# Shaping a minibinder against a PadR family regulator

The site on this PadR family transcriptional regulator from Actinomycetes posed a mixed chemical problem. Its helices presented tyrosine and leucine side chains among polar groups, its glycine-containing loops offered much bare backbone, and it carried charges of both signs. A binder had to cover the nonpolar patches without leaving buried polar groups short of partners.

The target sequence: MKRALLPYLVLRQLQEEPAHGYLILARLEQLGVHGVKSGTLYPLLRSMEENGEVTSHWQTADSGPARKVFQLSDQGIAAIELLTEWFSDLDFTEQDEERA

The starting minibinder, 79 residues long: QKTFEEKKKELTRELKALKKEGYELVMLPPIPNQYEYELSDDKTGLNHYVILYVKGEKISIQLARPDPKIEKIIEKVMQ

The two are predicted to dock like this:
């Protein structure tokens, strides 16, 4: 069930903050989307980049490994904001399963 | 002192050997001075991520999601 919403959930994560792939995977597990591996996530992210919804860059810090960080493009921000507003207009009684 | 490439060879070999314990190893595309491994544990359904990297001449391994068998391998490699 929640895997059918995987692209939306990934975009929602990136709406909150830019993130590298492992962080996205960890957050999907926290939302109850289990079993998502790098072999599923990275092709999805690549598709989102090709569609203009996501961009990426390498982040290097003085400590820790280099990380490929993904962020919403301006087009991606507009798309998810529109979808969020659309769902709010259609569902006046409840948000998603995360009411609390 | 093991070189970065010696540590990479040993780490890869030891992580591959975990297949006998029900792990599946995938190596992600490397970048200069960094190798990343995904281990999927068939028993728990959980994924573990190991990143071998060097910064400023220090060699480090980061492990995301603790696992005693993986930790033991990392300790051996870093000796």
């Amino acid at each position: 069930m929640k895997r059918a919403l995987l692209p939306y959930l990934v975009l929602r994560q990136l709406q909150e903050e830019p993130a590298h792939g492992y962080l996205i995977l960890a957050r999907l597990e926290q939302l109850g989307v289990h079993g998502v591996k790098s072999g599923t996530l990275y092709p999805l992210l690549r598709s989102m980049e090709e569609n203009g919804e996501v961009t990426s860059h390498w982040q290097t810090a003085d400590s820790g490994p280099a990380r490929k960080v993904f962020q919403l493009s301006d087009q991606g921000i507009a798309a998810i904001e529109l979808l969020t507003e659309w769902f709010s207009d259609l569902d006046f009684t409840e948000q998603d399963e995360e009411r609390a | 002192q093991k070189t970065f490439e010696e540590k990479k060879k040993e780490l890869t070999r030891e992580l591959k050997a975990l297949k006998k314990e029900g792990y599946e190893l995938v190596m992600l595309p490397p970048i200069p001075n960094q190798y990343e491994y995904e281990l999927s544990d068939d028993k728990t359904g959980l994924n573990h991520y190991v990143i071998l990297y060097v910064k400023g001449e220090k060699i480090s391994i980061q492990l995301a999601r603790p696992d005693p068998k993986i930790e033991k391998i990392i300790e051996k490699v870093m000796q």

All structures and binding effects described here were inferred by computation, and none was measured. Each variant was built on the working design, meaning the best one so far, and compared with it.

## Polar contacts along the binder's sheet and loops

The first variant had histidine in place of binder Arg65, a loop residue that formed a salt bridge with target Glu29. Predicted affinity worsened, and arginine stayed. The variant could not be placed reliably on the target, but histidine is shorter and mostly neutral, so it probably could not maintain the charge pair.

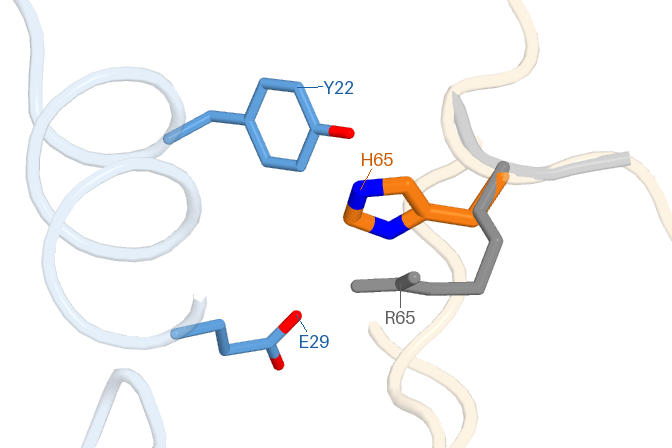
Histidine in place of binder Arg65, laid onto the earlier pose near target Tyr22 and Glu29, with the old side chain gray, the new one orange and target residues blue. Each close-up shows one of several predicted models, with close polar atoms joined by dashes; a bond that most other predictions lack is treated as absent in the text.

Next examined were threonine in place of Glu38 and tryptophan in place of Lys55. The binder's glutamate had hydrogen-bonded to target Ser38, and its lysine to the backbone of target Ala61 and Gly64. Modelled binding was essentially unaffected, and neither substitution was kept. Threonine still bonded to target Ser38 and also touched Tyr42, while tryptophan lay against target Asp62 and Ser63. Elsewhere, binder Leu28 reached target Tyr42, and binder Ser40 and Asp42 engaged target Lys37. These gains may have offset the lost backbone bonds.

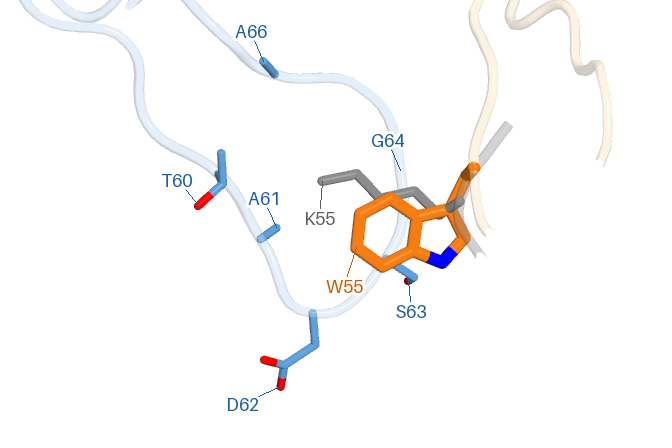
Tryptophan in place of binder Lys55, beside the target stretch from Thr60 to Gly64.

Methionine in place of Asn47 came with leucine in place of Tyr53, both on the binder's third strand. The asparagine had bonded to the backbone of target Val36, and the tyrosine had covered target Gly64 and Pro65. This binder was predicted to underperform the working design by a wide margin and was dropped. No dependable bound arrangement emerged. Losing the amide, the flat ring or both could have been responsible.

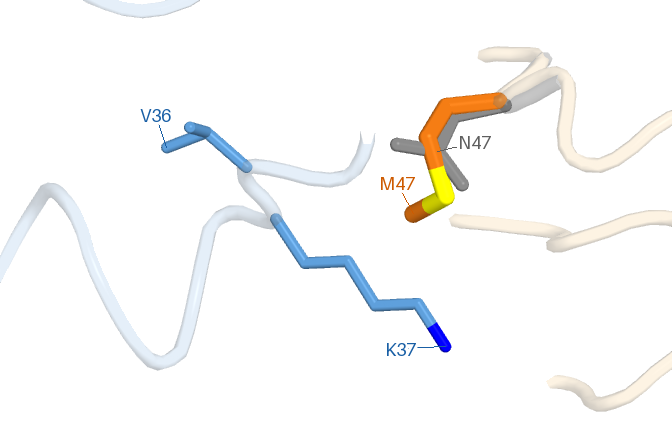
Methionine in place of binder Asn47, overlaid on the earlier pose near target Val36 and Lys37.

## Facing the target's glycine-proline loop

Another variant put valine in place of Gln34 and phenylalanine in place of Gln62. Both binder glutamines had touched target Pro65, the first also bonding to the backbone of target Ala66 and the second to target Arg67. Under this pair, computed affinity fell steeply, so both glutamines stayed. The model found no convincing placement, plausibly because neither new side chain could form hydrogen bonds.

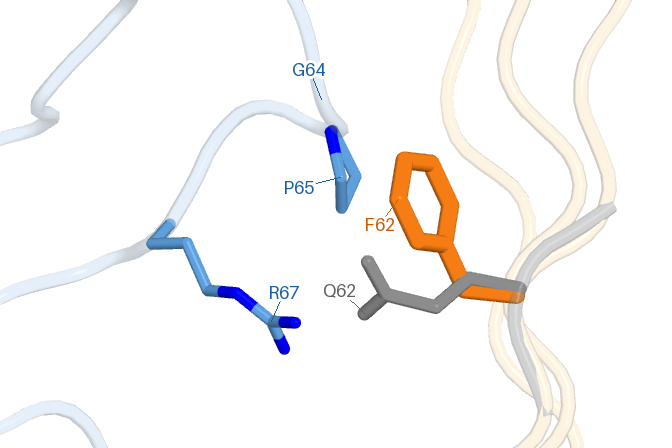
Phenylalanine in place of binder Gln62, set on the earlier pose with target Gly64, Pro65 and Arg67.

Tryptophan in place of Tyr53 was combined with asparagine in place of Asp67. The binder's tyrosine had rested on target Gly64 and Pro65, while its aspartate had no lasting contact. With these, the binder was predicted to grip better, and it became the working design. Tryptophan covered the same two residues, the asparagine found no steady partner, and binder Gln62 lost its packing against target Pro65. A broader ring may have suited the exposed loop, although the two substitutions were not separated.

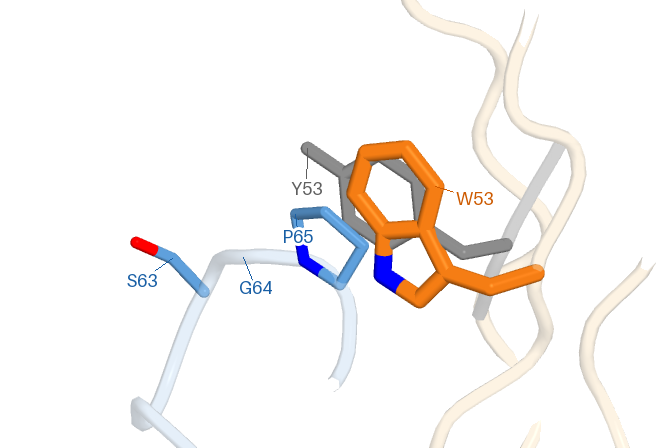
Tryptophan in place of binder Tyr53, with target Ser63, Gly64 and Pro65.

Histidine in place of Trp53 then changed only the binder ring lying over target Gly64 and Pro65. It seemed to diminish predicted affinity greatly, and tryptophan remained. There was no trustworthy complex to inspect, but a smaller, more polar ring probably covered this patch less well than tyrosine or tryptophan.

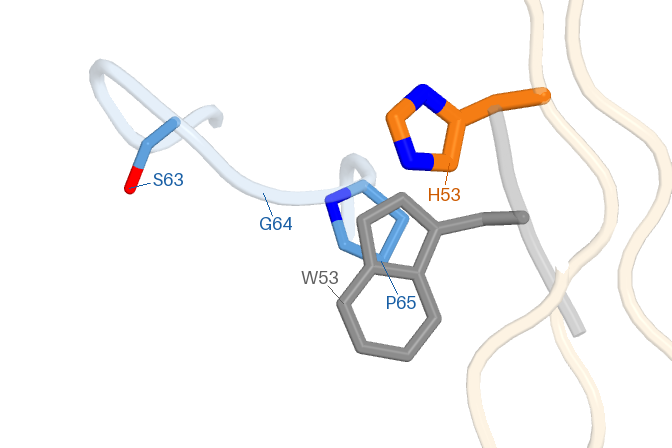
Histidine in place of binder Trp53, with target Ser63, Gly64 and Pro65.

## Between the target's helices and Arg67

Histidine in place of Glu38 was tried with glutamate in place of Gln62. The old binder glutamate had touched target Lys37 and hydrogen-bonded to Ser38, while the glutamine had bonded to target Arg67. Predicted affinity improved, and both substitutions were carried forward. Histidine kept a bond to target Ser38 and packed against Tyr42, and the new glutamate formed a salt bridge with target Arg67. Binder Ser40 and Asp42 also engaged target Lys37, and binder Asn47 met target Leu25. The earlier threonine variant had made several similar gains without benefit, which hinted at a role for the arginine salt bridge without isolating it.

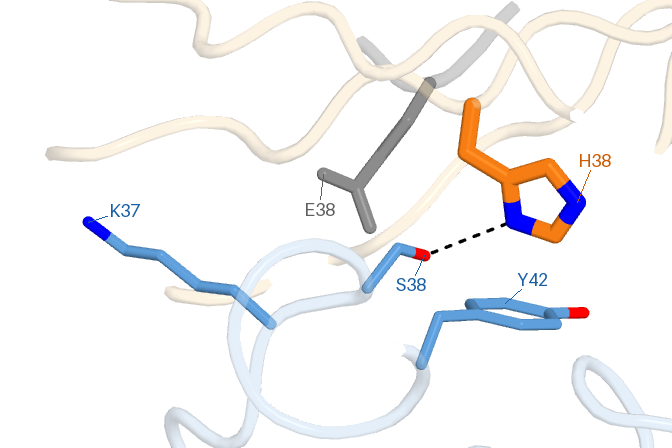
Histidine in place of binder Glu38, near target Lys37, Ser38 and Tyr42.

Tyrosine in place of Asn47 was examined alone. This binder asparagine had bonded to the backbone of target Val36 and Ser38, touched target Leu25, and used its own backbone to bond to target Tyr22. Modelled binding was sharply diminished, and asparagine stayed. Tyrosine leaned against target Tyr22, Leu25 and Ser38 but made none of those hydrogen bonds. Extra packing apparently could not pay for their loss.

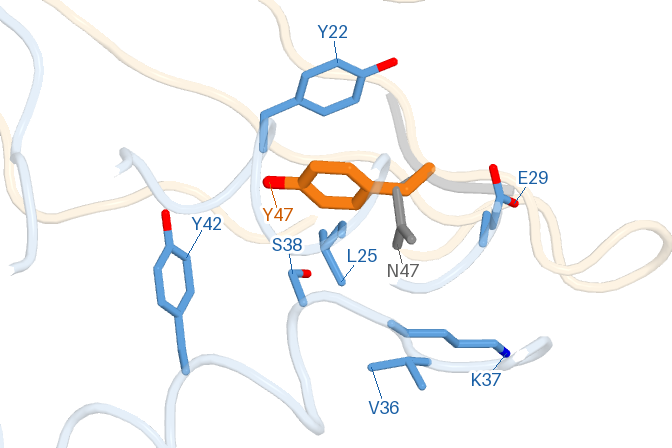
Tyrosine in place of binder Asn47, among target Tyr22, Leu25, Val36 and Ser38.

Tryptophan in place of Ile51 and isoleucine in place of Glu62 altered binder residues that had, respectively, touched target Pro65 and paired with target Arg67. The binder bearing both fell far short of the working design in the prediction and was discarded. Its position on the target was uncertain. Crowding at the proline and loss of the salt bridge were both possible causes.

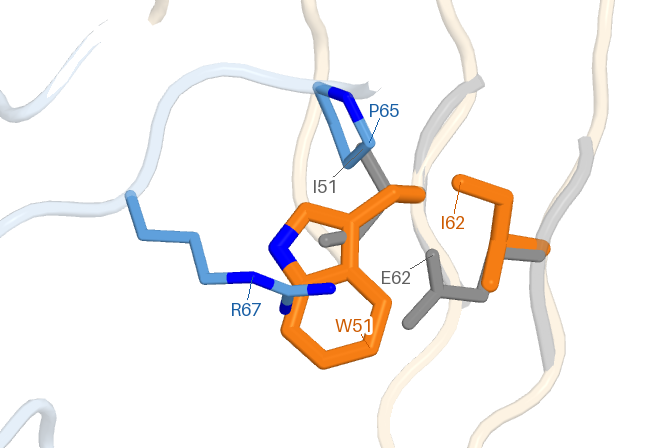
Tryptophan in place of binder Ile51 and isoleucine in place of Glu62, laid onto the earlier pose by target Pro65 and Arg67.

## Along the binder's third strand

Glutamate in place of Gly45 came with lysine in place of Leu46. Both old binder residues had only grazed target Glu29, and the glycine had also brushed target Gly35. Under these substitutions, computed affinity moved upward, and both were kept. The glutamate settled against target Gly35, while the lysine still scarcely reached target Glu29. These modest contacts did not clearly explain the gain.

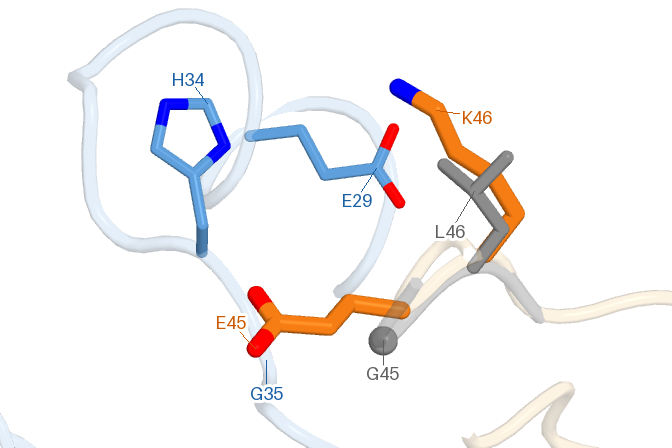
Glutamate in place of binder Gly45 and lysine in place of Leu46, near target Glu29, His34 and Gly35.

Glutamine in place of Tyr49 removed a binder ring that had packed against target Tyr22 and hydrogen-bonded to target Arg67. With it, the binder was expected to grip better, and it became the working design. Glutamine preserved both contacts. In addition, binder His38 reached target Tyr22, and binder Lys46 formed a salt bridge with target Glu29. The slimmer side chain may have let its neighbors settle closer.

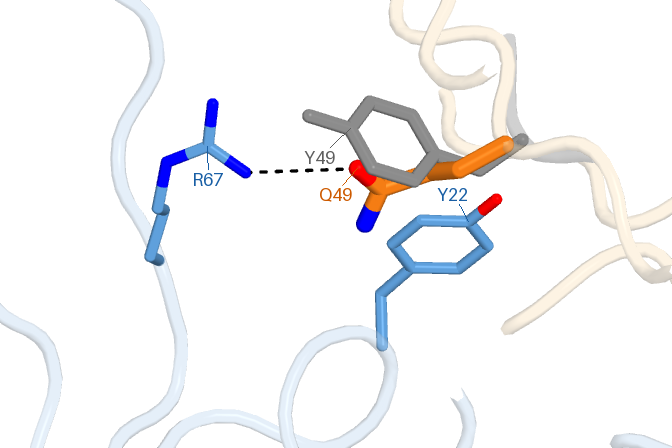
Glutamine in place of binder Tyr49, with target Tyr22 and Arg67.

Lysine in place of Glu36 was paired with methionine in place of Gln49. The binder's glutamate had just brushed target Tyr42, whereas its glutamine had engaged target Tyr22 and Arg67. The pair seemed to cut predicted affinity severely and was rejected. The binder adopted a different pose in which neither new residue held a steady contact. The charge reversal or the lost hydrogen bond could have disfavored the earlier arrangement.

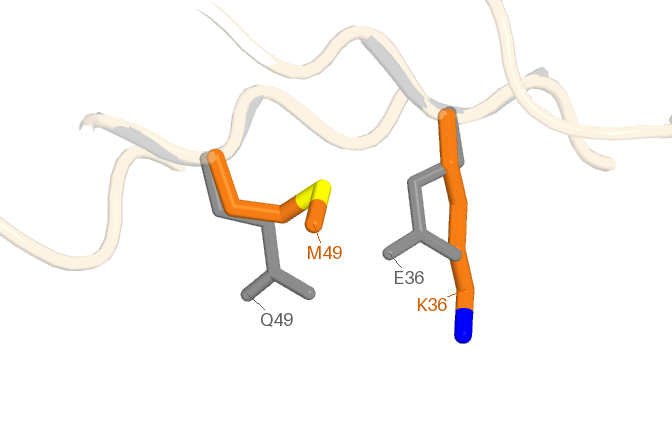
Lysine in place of binder Glu36 and methionine in place of Gln49, with the old binder laid onto the new pose and no target residue close enough to draw.

Histidine in place of Asn47 revisited the binder residue that touched target Leu25 and bonded to target Tyr22, Val36 and Ser38. Predicted affinity worsened, and asparagine was retained. Histidine kept most of these contacts and touched target Lys37, but lost the bond to the Ser38 backbone. Binder Glu24 and Val26 gained packing on target Lys37 and Ser38, respectively, while binder Glu45 left target Gly35. Preserving part of the hydrogen-bond network may explain why histidine cost less than tyrosine had.

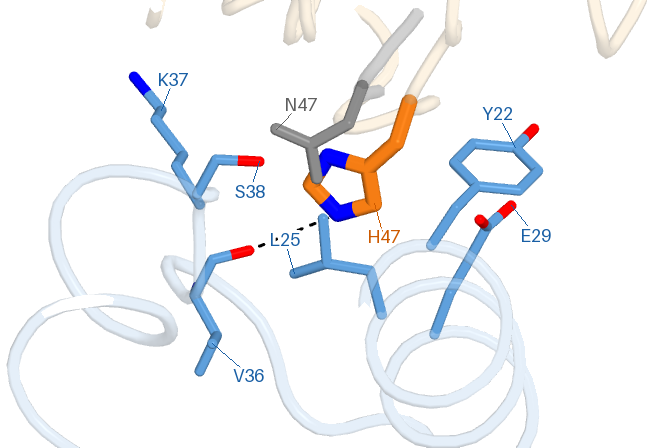
Histidine in place of binder Asn47, among target Tyr22, Leu25, Val36, Lys37 and Ser38.

## The rim and center of the interface

Phenylalanine in place of Ile31 was examined in the binder loop that rested on target Trp58. Modelled binding was about the same, so isoleucine stayed. The ring kept that contact and added target Thr60 and Ala66, but binder Arg65 lost a hydrogen bond to target Tyr22. The gain and loss may have cancelled.

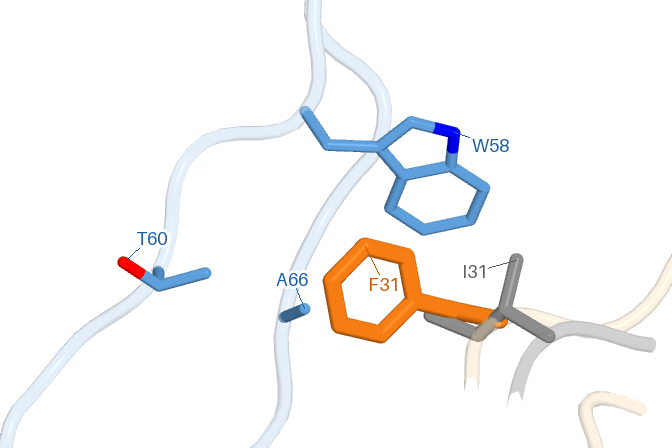
Phenylalanine in place of binder Ile31, with target Trp58, Thr60 and Ala66.

Tyrosine in place of Glu24 came with valine in place of Trp53. The binder's glutamate had formed a salt bridge with target Lys37, and its tryptophan had covered target Gly64 and Pro65. This binder was predicted to underperform the working design badly and was dropped. It bound in another pose, with tyrosine touching target Arg3 and bonding to Thr40, and valine lacking a steady partner. Losing the large ring was a plausible cause, given the histidine result at that position, though the salt bridge vanished too.

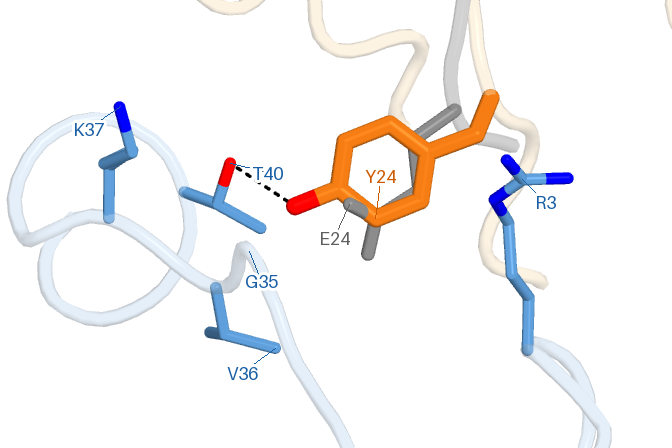
Tyrosine in place of binder Glu24, with the old binder laid onto the new pose near target Arg3, Lys37 and Thr40.

Valine in place of Gln49 was combined with tyrosine in place of Ile51. The binder's glutamine had touched target Tyr22 and bonded to Arg67, and its isoleucine had rested on target Pro65. Under this pair, computed affinity moved downward, and neither was kept. Valine still touched target Tyr22, and tyrosine lay against target Pro65 and Arg67. However, the glutamine's hydrogen bond disappeared, as did the contacts of binder His38 with target Tyr22 and binder Lys46 with target Glu29. Packing on the arginine was probably poor compensation.

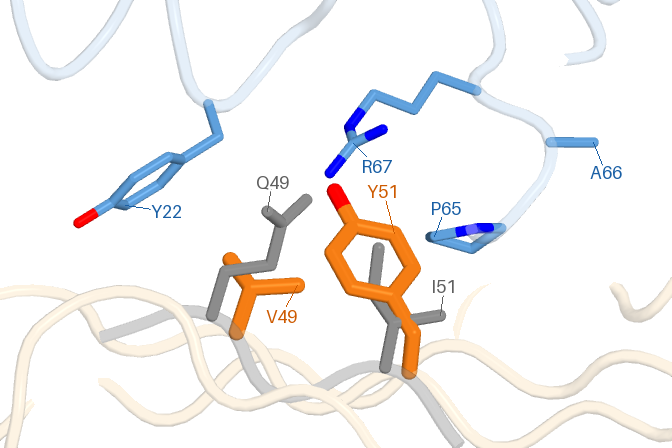
Valine in place of binder Gln49 and tyrosine in place of Ile51, near target Tyr22, Pro65 and Arg67.

Isoleucine in place of Glu62, this time alone, replaced the binder residue that touched target Pro65 and paired with target Arg67. With it, the binder was predicted to grip far worse, and glutamate stayed. No reliable complex emerged. Since glutamine and glutamate had both been tolerated here, the target's arginine likely needed a polar partner.

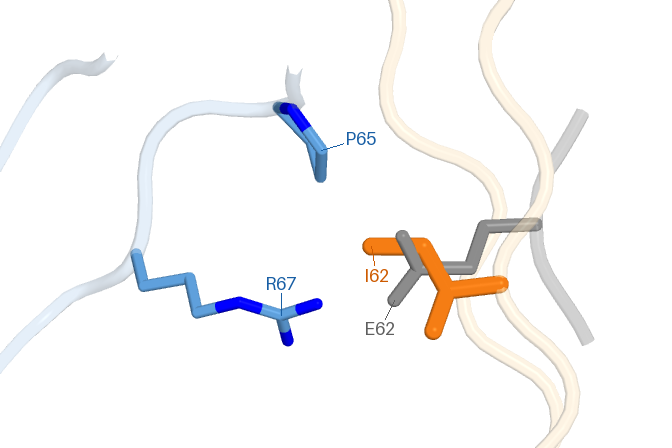
Isoleucine in place of binder Glu62, overlaid on the earlier pose with target Pro65 and Arg67.

Asparagine in place of His38 was paired with tyrosine in place of Trp53. The binder's histidine had touched target Tyr22 and Tyr42 and bonded to Ser38, while its tryptophan had covered target Gly64 and Pro65. The pair seemed to leave predicted affinity intact, and the working design stood. Asparagine only packed against target Ser38, and tyrosine covered the same loop patch. Hydrogen bonds from binder Lys55 to the target Asp62 backbone and from binder Arg65 to target Tyr22 were lost. The contacts did not explain why this cost so little.

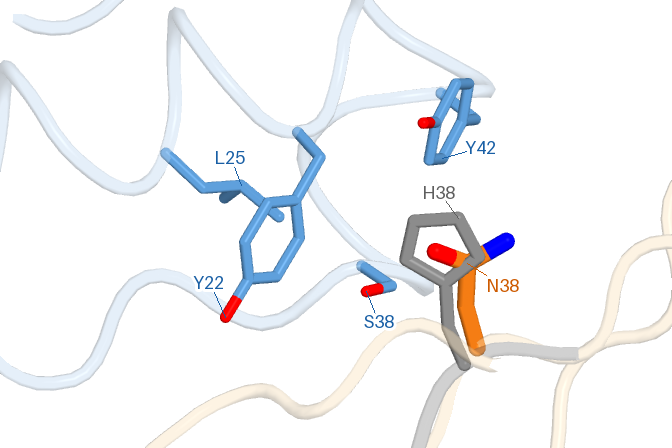
Asparagine in place of binder His38, near target Tyr22, Leu25, Ser38 and Tyr42.

## What this target wanted from a binder

The best design overall carried His38, Glu45, Lys46, Gln49, Trp53, Glu62 and Asn67. It was predicted to bind far better than the starting design, with a confidently modelled interface.

Its sequence: QKTFEEKKKELTRELKALKKEGYELVMLPPIPNQYEYHLSDDKTEKNHQVILWVKGEKISIELARPNPKIEKIIEKVMQ

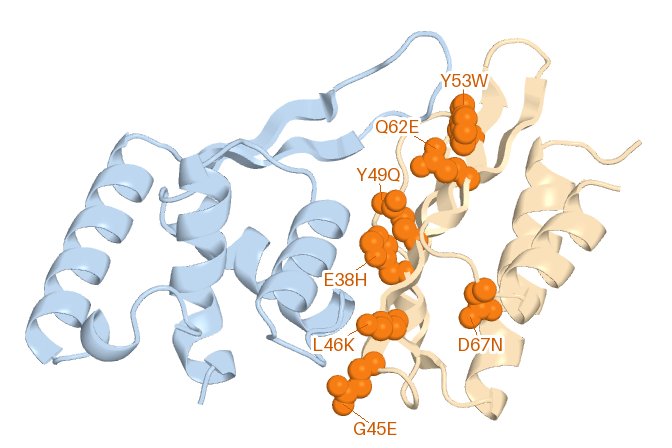
The whole final complex, with the target pale blue, the binder pale orange and side chains that differ from the start as orange spheres.

The predictions favored a polar center on the binder's sheet. Asparagine suited position 47, where it bonded to the backbone of target Val36 and Ser38. Glutamine at 49 and glutamate at 62 supplied partners for target Arg67. Beside them, the models preferred a large aromatic ring at 53, either tryptophan or tyrosine, over target Gly64 and Pro65. Binder Gln34 and Ile51 also packed on that proline, though neither was changed alone.

Around this center, the favored design matched charges, with binder Arg65 and Lys46 facing target Glu29, and binder Glu24 and Asp42 facing target Lys37. Binder positions 31, 38 and 55 appeared more tolerant. The predictions argued against rings at 47, histidine at 53 or 65, and a nonpolar residue at 62. Aliphatic residues at 49 and 53 also fared poorly, although they were tried only in pairs. Overall, added packing did not raise predicted affinity when it came at the expense of hydrogen bonds to the target's backbone or its Arg67.